# Mutating an antibody Fv against a DUF1905 protein

The target is a bacterial DUF1905 domain-containing protein.

Target sequence: MEFRFSGEIWHWRGPSPFYFVTMPEDQCRELHEVSAAVSYGWGCVPCTVTLGDTTWQTSMFPKDGRYLVPLKAKVRRAEDVDEGMVVDLRLAVSS

Starting antibody Fv, numbered sequentially along each chain: VH: QITLKESGPTLVKPTQTLTLTCTFSGFSEDNPGIVLSWIRQPPGKALEWLASINLLGGPKNNPSLKSRLTVTKDTSKNQVVLTMTNMDPVDTATYYCAREDTSDYYAIGLDVWGQGTLVTVSS VL: DIQMTQSPSSLSTSVGDRVTITCRASQGIYSYLAWYQQKPGKAPKLLIYAASSLYSGVASRFSGSGSGTDFTFTISSLQPEDVATYFCQQEKTALLTFGQGTKLEIK

Co-folded model of the target and the binder:
Amino acid sequence: MEFRFSGEIWHWRGPSPFYFVTMPEDQCRELHEVSAAVSYGWGCVPCTVTLGDTTWQTSMFPKDGRYLVPLKAKVRRAEDVDEGMVVDLRLAVSS
Amino acid sequence: QITLKESGPTLVKPTQTLTLTCTFSGFSEDNPGIVLSWIRQPPGKALEWLASINLLGGPKNNPSLKSRLTVTKDTSKNQVVLTMTNMDPVDTATYYCAREDTSDYYAIGLDVWGQGTLVTVSS
Amino acid sequence: DIQMTQSPSSLSTSVGDRVTITCRASQGIYSYLAWYQQKPGKAPKLLIYAASSLYSGVASRFSGSGSGTDFTFTISSLQPEDVATYFCQQEKTALLTFGQGTKLEIK
């Protein structure tokens, strides 16, 4: 299954700096309906993400009924994106 | 280089509380998928998962041990702490800290382990 | 929770032999299964993840297969340094569970 959305890059204000884009609520509900089949461990969902010209594999992390898409430092450097910018993501989940 | 090291007492008496510390280093700060786990192994027996903590979230404890376990983190010291109450001789085991990285697609398993620390519960 | 049952409990065989160890989950875990090697007095070492993927730096004589509930670990040609205990572990849920282990010895 595939998702496309825009979202603002934000960082988690903890002792370690993590950067995320949050999946839109309607797409989170769609994914949640099949999450038992596609998730592992703590409810993490493996996915392939495309931002601009960069494609990478990661896992989305469940939090507060939504899914967080991590943007690794390598990806942020490659696409010249940072906190506060709105980006377009294409995301594929194996079903 | 990623390292984990367990520290704490090697001998406790029955009914005492065990506190073990896992000190970690070498993790990428932009890797939110890190899970640290406490796992024990009684001599000659199977491994038993005790508790885990995700660096983004809170702990999960083995329900068979109920409220005996508390896991906390102090990321300013790169430490995860296990507290286990009401120790009994059957809790004698080697206690391991181990890491899983979930950000690289699919669970990789526990790819980094500490050397372990033997805890003996005896009067 | 998900119980992991390993077979056999112990195995004694010769250098160069093919070794097969099985692991069965009490319910479906897709491919969220790992295999570990543990030598006496040492921490476990990850060999196989996702049922069949070889972990970095692990010798190619080790392999894994299976999905769902039935999984197999194979050493294609036993070497002297492979004397150890081997065990499986599921990661389908956050409540990690391990097989009881298979002690491998050389005749």

All structures and binding outcomes here come from computation, and none has been measured.

## 1. Heavy-chain Asp30Leu and Tyr105Asp

Q: Consider heavy-chain Asp30Leu with Tyr105Asp. Does the pair raise, lower, or preserve predicted binding?

A: Lowers it. In the starting design, Tyr105 in CDR-H3 rests against target Pro46 and Gln57, while Asp30 in CDR-H1 has no stable contact. The variant cannot be placed reliably on the target. Trading a packed ring for a charge may be costly, but either mutation could be responsible. Neither is kept.

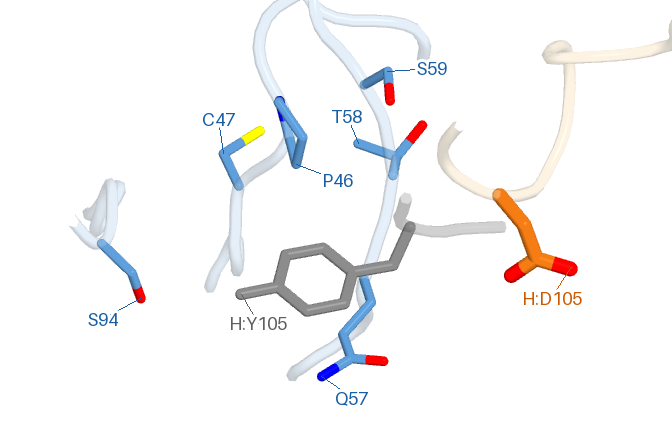
Heavy-chain Tyr105Asp near target Pro46, Gln57 and Ser59, with the old side chain gray, the new one orange and target residues blue. Only one of the repeated predictions is pictured each time, with dashes for its possible hydrogen bonds; the discussion ignores those that don't recur across predictions.

## 2. Heavy-chain Glu29Phe and Tyr105Ser

Q: Is the variant with heavy-chain Glu29Phe and Tyr105Ser predicted to bind better than, worse than, or the same as the starting design?

A: About the same. CDR-H1 position 29 makes no lasting contact with either side chain. Ser105 gives up the packing against target Pro46 and Gln57, but its backbone hydrogen-bonds to target Ser59, which may compensate. The starting design stays.

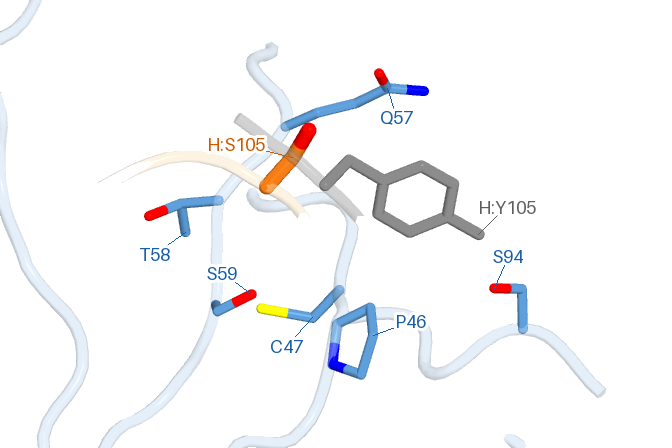
Heavy-chain Tyr105Ser beside target Pro46, Gln57 and Ser59.

## 3. Heavy-chain Asp30Met and Lys60Tyr

Q: Do heavy-chain Asp30Met and Lys60Tyr strengthen or weaken the modelled complex?

A: They weaken it. Beforehand, Lys60 in CDR-H2 lies against target Trp42, and Asp30 has no regular partner. The variant's binding position is uncertain, so its contacts offer no explanation. Both variants that make heavy-chain position 30 hydrophobic fare worse, but each carries a second mutation. This pair is dropped.

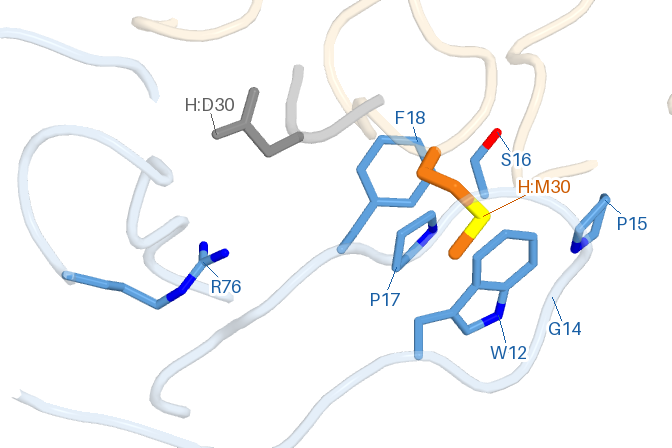
Heavy-chain Asp30Met, overlaid on the earlier design's pose, near target Trp12, Pro15 and Phe18.

## 4. Heavy-chain Gly57Asp and Ala107Pro

Q: Consider heavy-chain Gly57Asp with Ala107Pro. Does predicted binding rise, fall, or hold?

A: It rises. In CDR-H2, Asp57 grazes target Trp42 and Lys63, where glycine had no stable contact. In CDR-H3, Pro107 sits against target Tyr40 as alanine did. Heavy-chain Leu55 now meets target Phe18, and heavy-chain Leu56 gains packing with target Phe61 and a backbone hydrogen bond to target Lys63.

Proline may stiffen its loop, and aspartate may suit the nearby lysine's charge, though their effects cannot be separated. Both are carried forward in the best design so far.

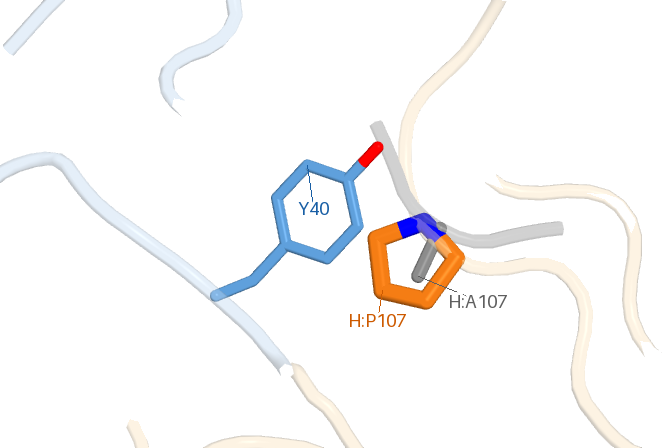
Heavy-chain Ala107Pro beside target Tyr40.

## 5. Light-chain Ala94Thr

Q: Is light-chain Ala94Thr better, worse, or the same for predicted binding, compared with the best design so far?

A: Much worse. Like alanine, threonine at this CDR-L3 position forms a backbone-to-backbone hydrogen bond with target Gly41 and touches target Trp42. Elsewhere, however, heavy-chain Leu55 and Leu56 lose their respective contacts with target Phe18 and Phe61. The larger, branched side chain may shift how the whole antibody sits. Alanine stays.

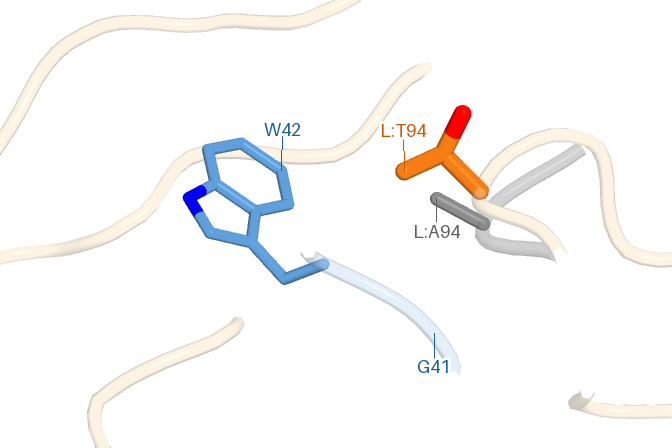
Light-chain Ala94Thr beside target Gly41 and Trp42.

## 6. Heavy-chain Tyr106Leu and light-chain Tyr32Leu

Q: Do heavy-chain Tyr106Leu and light-chain Tyr32Leu strengthen or weaken the predicted complex?

A: They weaken it. In CDR-H3, Tyr106 only brushes target Tyr40, and Leu106 brushes target Tyr40 and Pro46. In CDR-L1, Leu32 retains the packing with target Tyr40, but light-chain Glu91 loses its backbone hydrogen bond to target Gly41. A ring at light-chain position 32 may support this target loop better, although neither mutation is tested alone. Both are discarded.

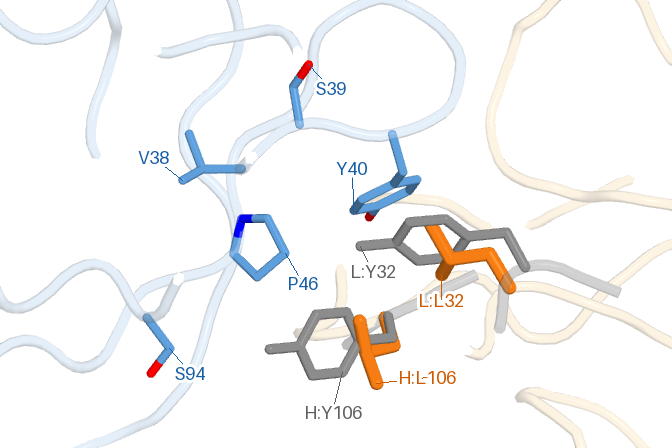
Light-chain Tyr32Leu and heavy-chain Tyr106Leu around target Val38, Tyr40 and Pro46.

## 7. Heavy-chain Tyr106Arg

Q: Consider heavy-chain Tyr106Arg. Does it raise, lower, or preserve computed binding?

A: Roughly preserves it. Tyrosine makes only glancing contact with target Tyr40, and arginine does the same with target Tyr40 and Ser59. Tolerance of such different chemistry suggests that this position carries little of the interface. The best design so far is unchanged.

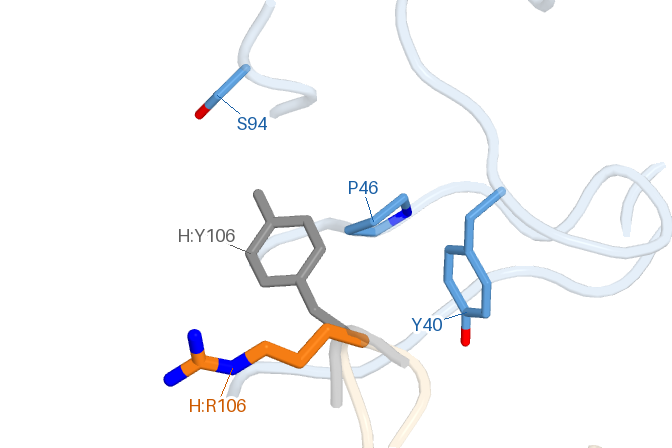
Heavy-chain Tyr106Arg near target Tyr40 and Pro46.

## 8. Heavy-chain Tyr106Leu and light-chain Tyr32Glu

Q: Is heavy-chain Tyr106Leu with light-chain Tyr32Glu expected to bind better than, worse than, or the same as the best design so far?

A: Far worse. Both original tyrosines meet target Tyr40, the light-chain one closely and the heavy-chain one faintly, and no dependable arrangement emerges for the variant. It differs from variant 6 only at light-chain position 32, so glutamate suits that site even less than leucine. A likely reason is the cost of shielding a charge from water against an aromatic ring. Neither mutation is kept.

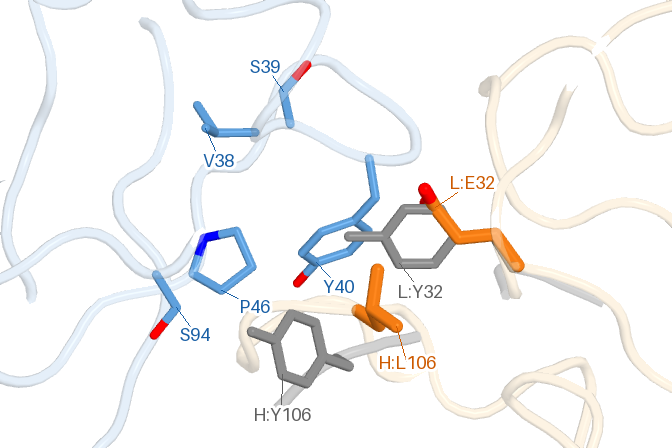
Light-chain Tyr32Glu and heavy-chain Tyr106Leu, overlaid on the earlier design's pose, near target Val38, Tyr40 and Pro46.

## 9. Heavy-chain Glu29Leu and Thr102Val

Q: Do heavy-chain Glu29Leu and Thr102Val strengthen or weaken the modelled complex?

A: They do neither. Val102 in CDR-H3 keeps threonine's packing with target Tyr40, adds a backbone hydrogen bond to it and reaches target Cys44. Leu29 loses the backbone hydrogen bond that Glu29 makes to target Ser16 in the best design so far.

Heavy-chain Asp30 and Asn31 gain contacts among target Trp12, Pro15 and Phe18, but heavy-chain Leu55 and Leu56 leave target Phe18, and Leu56 also leaves target Phe20. Gains and losses appear to cancel, and the pair is not adopted.

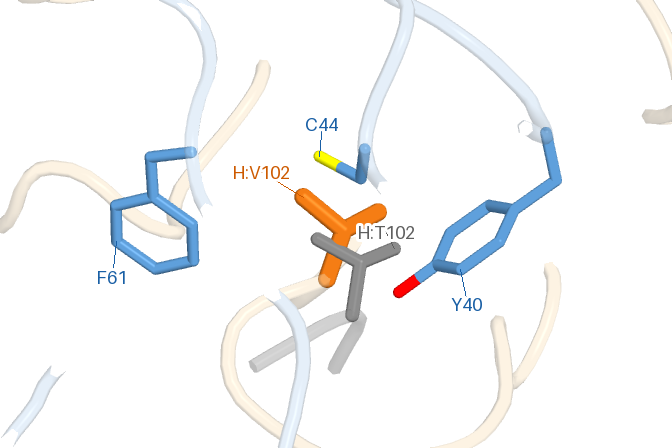
Heavy-chain Thr102Val among target Tyr40, Cys44 and Phe61.

## 10. Heavy-chain Tyr105Phe

Q: Consider heavy-chain Tyr105Phe. Does it raise, lower, or preserve predicted binding?

A: Lowers it sharply. In the best design so far, Tyr105 only skims target Tyr40 and Ser59, yet removing its hydroxyl leaves no trustworthy model of the complex. Serine, tolerated in variant 2, also has a hydroxyl, so that group may matter. The contacts themselves do not explain so large a loss. Tyrosine stays.

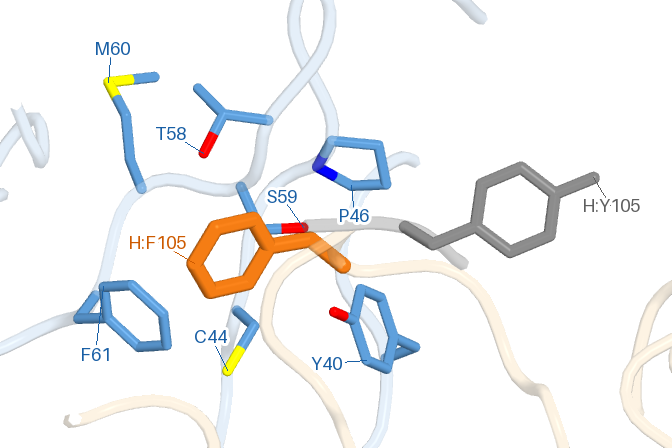
Heavy-chain Tyr105Phe, overlaid on the earlier design's pose, near target Tyr40, Pro46 and Ser59.

## 11. Heavy-chain Asn54Trp

Q: Against the best design so far, is predicted binding with heavy-chain Asn54Trp better, worse, or the same?

A: About the same. Asn54 in CDR-H2 lies against target Trp42, and tryptophan extends that contact to target Phe61 and Pro62. Heavy-chain Asp104 also gains a backbone hydrogen bond to target Tyr40. However, heavy-chain Leu55 parts from target Phe18 and heavy-chain Leu56 from target Phe61, so the large ring seems to trade one set of contacts for another. Asparagine stays.

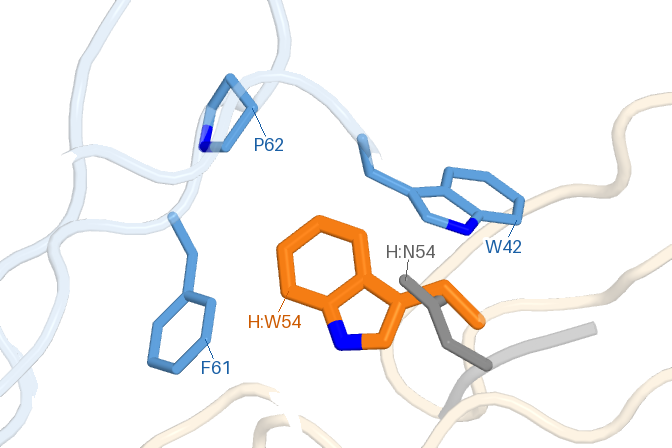
Heavy-chain Asn54Trp beside target Trp42, Phe61 and Pro62.

## 12. Heavy-chain Pro107Phe

Q: Does heavy-chain Pro107Phe strengthen or weaken the computed complex?

A: Weakens it. Both residues rest against target Tyr40, so the contacts do not reveal why. Since alanine and proline are both accommodated here, the site may prefer a compact residue, or the loop may benefit from proline's rigidity. Proline is retained.

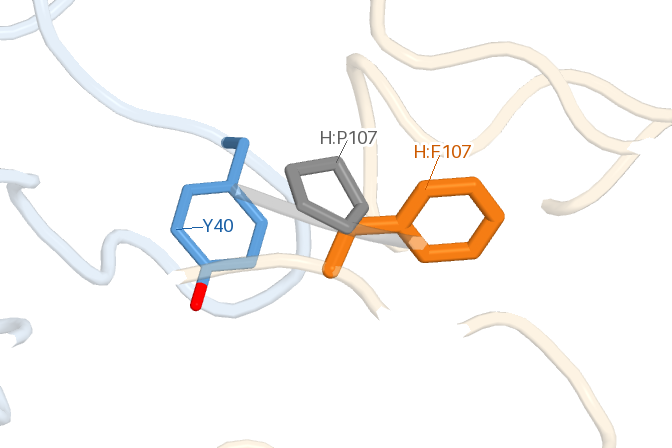
Heavy-chain Pro107Phe beside target Tyr40.

## 13. Heavy-chain Pro59Lys

Q: Consider heavy-chain Pro59Lys. Does predicted binding rise, fall, or hold?

A: It rises. This CDR-H2 position has only marginal contact with target Trp42 before and after, and heavy-chain Leu56 even loses its packing with target Phe61. The contacts therefore leave the gain unexplained, though a freer backbone or the added charge could contribute. Lys59 joins the best design so far.

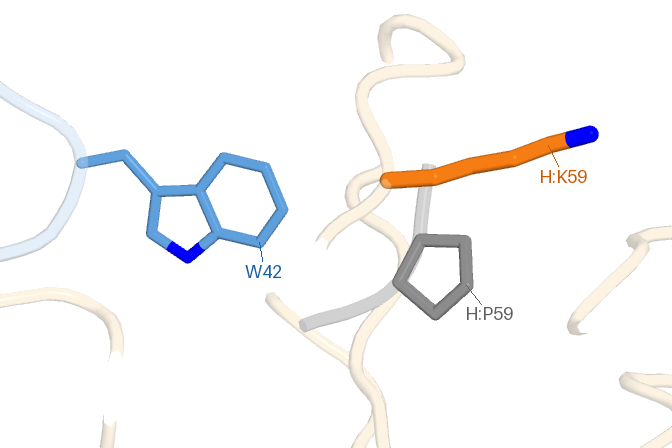
Heavy-chain Pro59Lys near target Trp42.

## 14. Heavy-chain Tyr106Arg and light-chain Tyr30Asn

Q: Is heavy-chain Tyr106Arg with light-chain Tyr30Asn predicted to bind better than, worse than, or the same as the best design so far?

A: Better. In CDR-L1, Tyr30 merely grazes target Ala37, whereas the shorter Asn30 hydrogen-bonds to its backbone. Light-chain Tyr32 gains a bond to the backbone of target Val38. Heavy-chain Arg106 again just brushes target Tyr40 and Ser59.

Heavy-chain Thr102 swaps a hydrogen bond with target Tyr40 for packing, while heavy-chain Ser52 and Tyr105 lose contact with target Trp42 and Pro46, respectively. Because Tyr106Arg alone changes little in variant 7, asparagine is the likelier contributor, though it is not tested alone. Both mutations are carried forward.

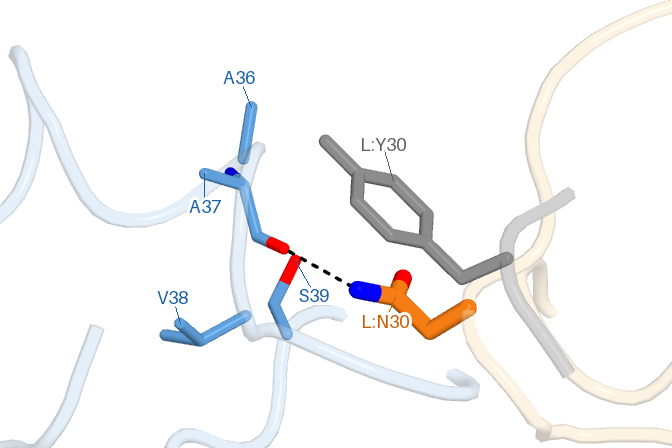
Light-chain Tyr30Asn beside target Ala36, Ala37, Val38 and Ser39.

## 15. Heavy-chain Arg106Val

Q: Does heavy-chain Arg106Val strengthen or weaken the modelled complex?

A: Does neither. Valine keeps the faint contact with target Tyr40 and drops the one with target Ser59, while neighbouring heavy-chain Tyr105 settles against target Pro46 and Cys47. Position 106 again looks permissive, and arginine stays.

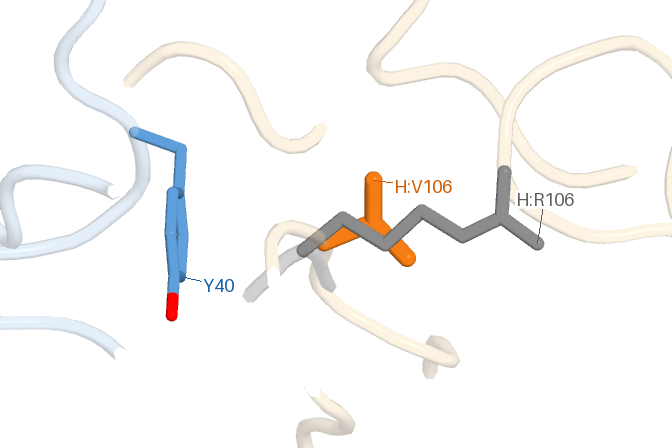
Heavy-chain Arg106Val near target Tyr40.

## 16. Heavy-chain Glu100Ser and Ser103Gly

Q: Consider heavy-chain Glu100Ser with Ser103Gly. Does the pair raise, lower, or preserve predicted binding?

A: Raises it. Neither original CDR-H3 residue has a lasting contact, nor does Ser100. The backbone of Gly103, however, hydrogen-bonds to target Thr58 and to the backbone of target Ser59. Heavy-chain Thr102 gains a backbone bond to target Tyr40, and heavy-chain Ser52 and Leu56 return to target Trp42 and Phe61, respectively.

Glycine's flexibility may let the loop approach the target strand, although removing the charge at position 100 could also help. Both mutations are kept.

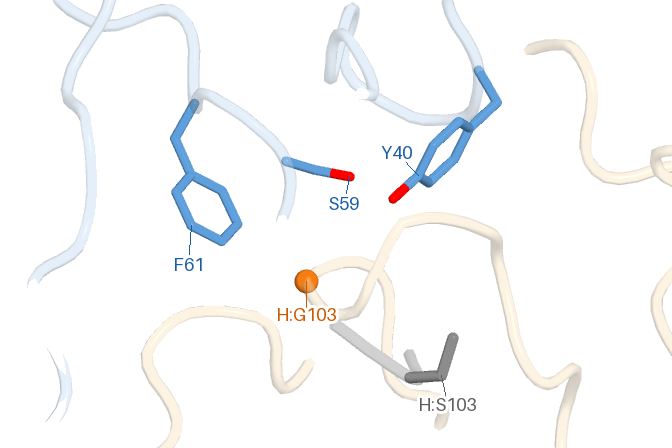
Heavy-chain Ser103Gly, with the earlier binder overlaid on the new pose, near target Tyr40, Ser59 and Phe61.

## What the target wants from a binder

Variant 16 is the best design overall, with a confidently modelled interface and far better predicted binding than the start. It carries heavy-chain Gly57Asp, Pro59Lys, Glu100Ser, Ser103Gly, Tyr106Arg and Ala107Pro, plus light-chain Tyr30Asn.

Final sequence: VH: QITLKESGPTLVKPTQTLTLTCTFSGFSEDNPGIVLSWIRQPPGKALEWLASINLLDGKKNNPSLKSRLTVTKDTSKNQVVLTMTNMDPVDTATYYCARSDTGDYRPIGLDVWGQGTLVTVSS VL: DIQMTQSPSSLSTSVGDRVTITCRASQGINSYLAWYQQKPGKAPKLLIYAASSLYSGVASRFSGSGSGTDFTFTISSLQPEDVATYFCQQEKTALLTFGQGTKLEIK

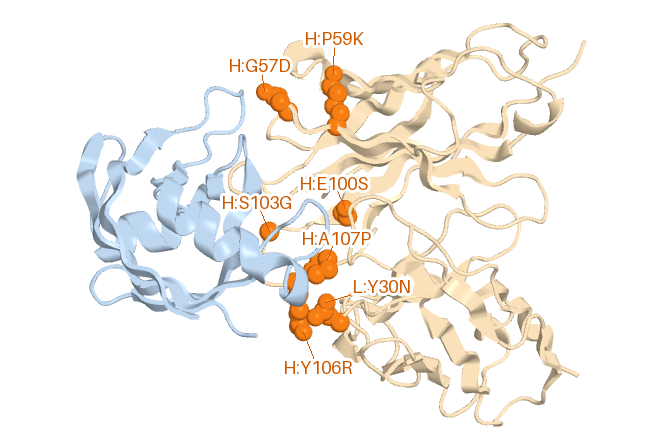
The whole final complex, with the target pale blue, the binder pale orange and side chains that differ from the start as orange spheres.

The predictions favor a binder that surrounds the target loop of Tyr40, Gly41 and Trp42. Target Tyr40 is met by aromatic light-chain Tyr32 and compact heavy-chain Thr102 and Pro107. Target Gly41 bonds to the backbones of light-chain Glu91, Lys92 and Ala94. Target Trp42 lies against that small alanine and heavy-chain Val35, Ser52, Asn54 and Lys60.

Around this core, nonpolar heavy-chain Pro32, Leu55 and Leu56 cover the target's aromatic patch of Trp12, Phe18, Phe20 and Phe61. The favored designs also reach exposed target backbone, with a short polar side chain at light-chain position 30 and glycine at heavy-chain position 103, each introduced alongside another mutation. In the heavy chain, lysine is favored over proline at 59, while 106 accepts tyrosine, arginine or valine.

The predictions argue against threonine at light-chain position 94, glutamate and possibly leucine at light-chain position 32, and phenylalanine at heavy-chain positions 105 and 107. They also give little reason to add contacts at one site when those come at the expense of existing packing on the aromatic patch.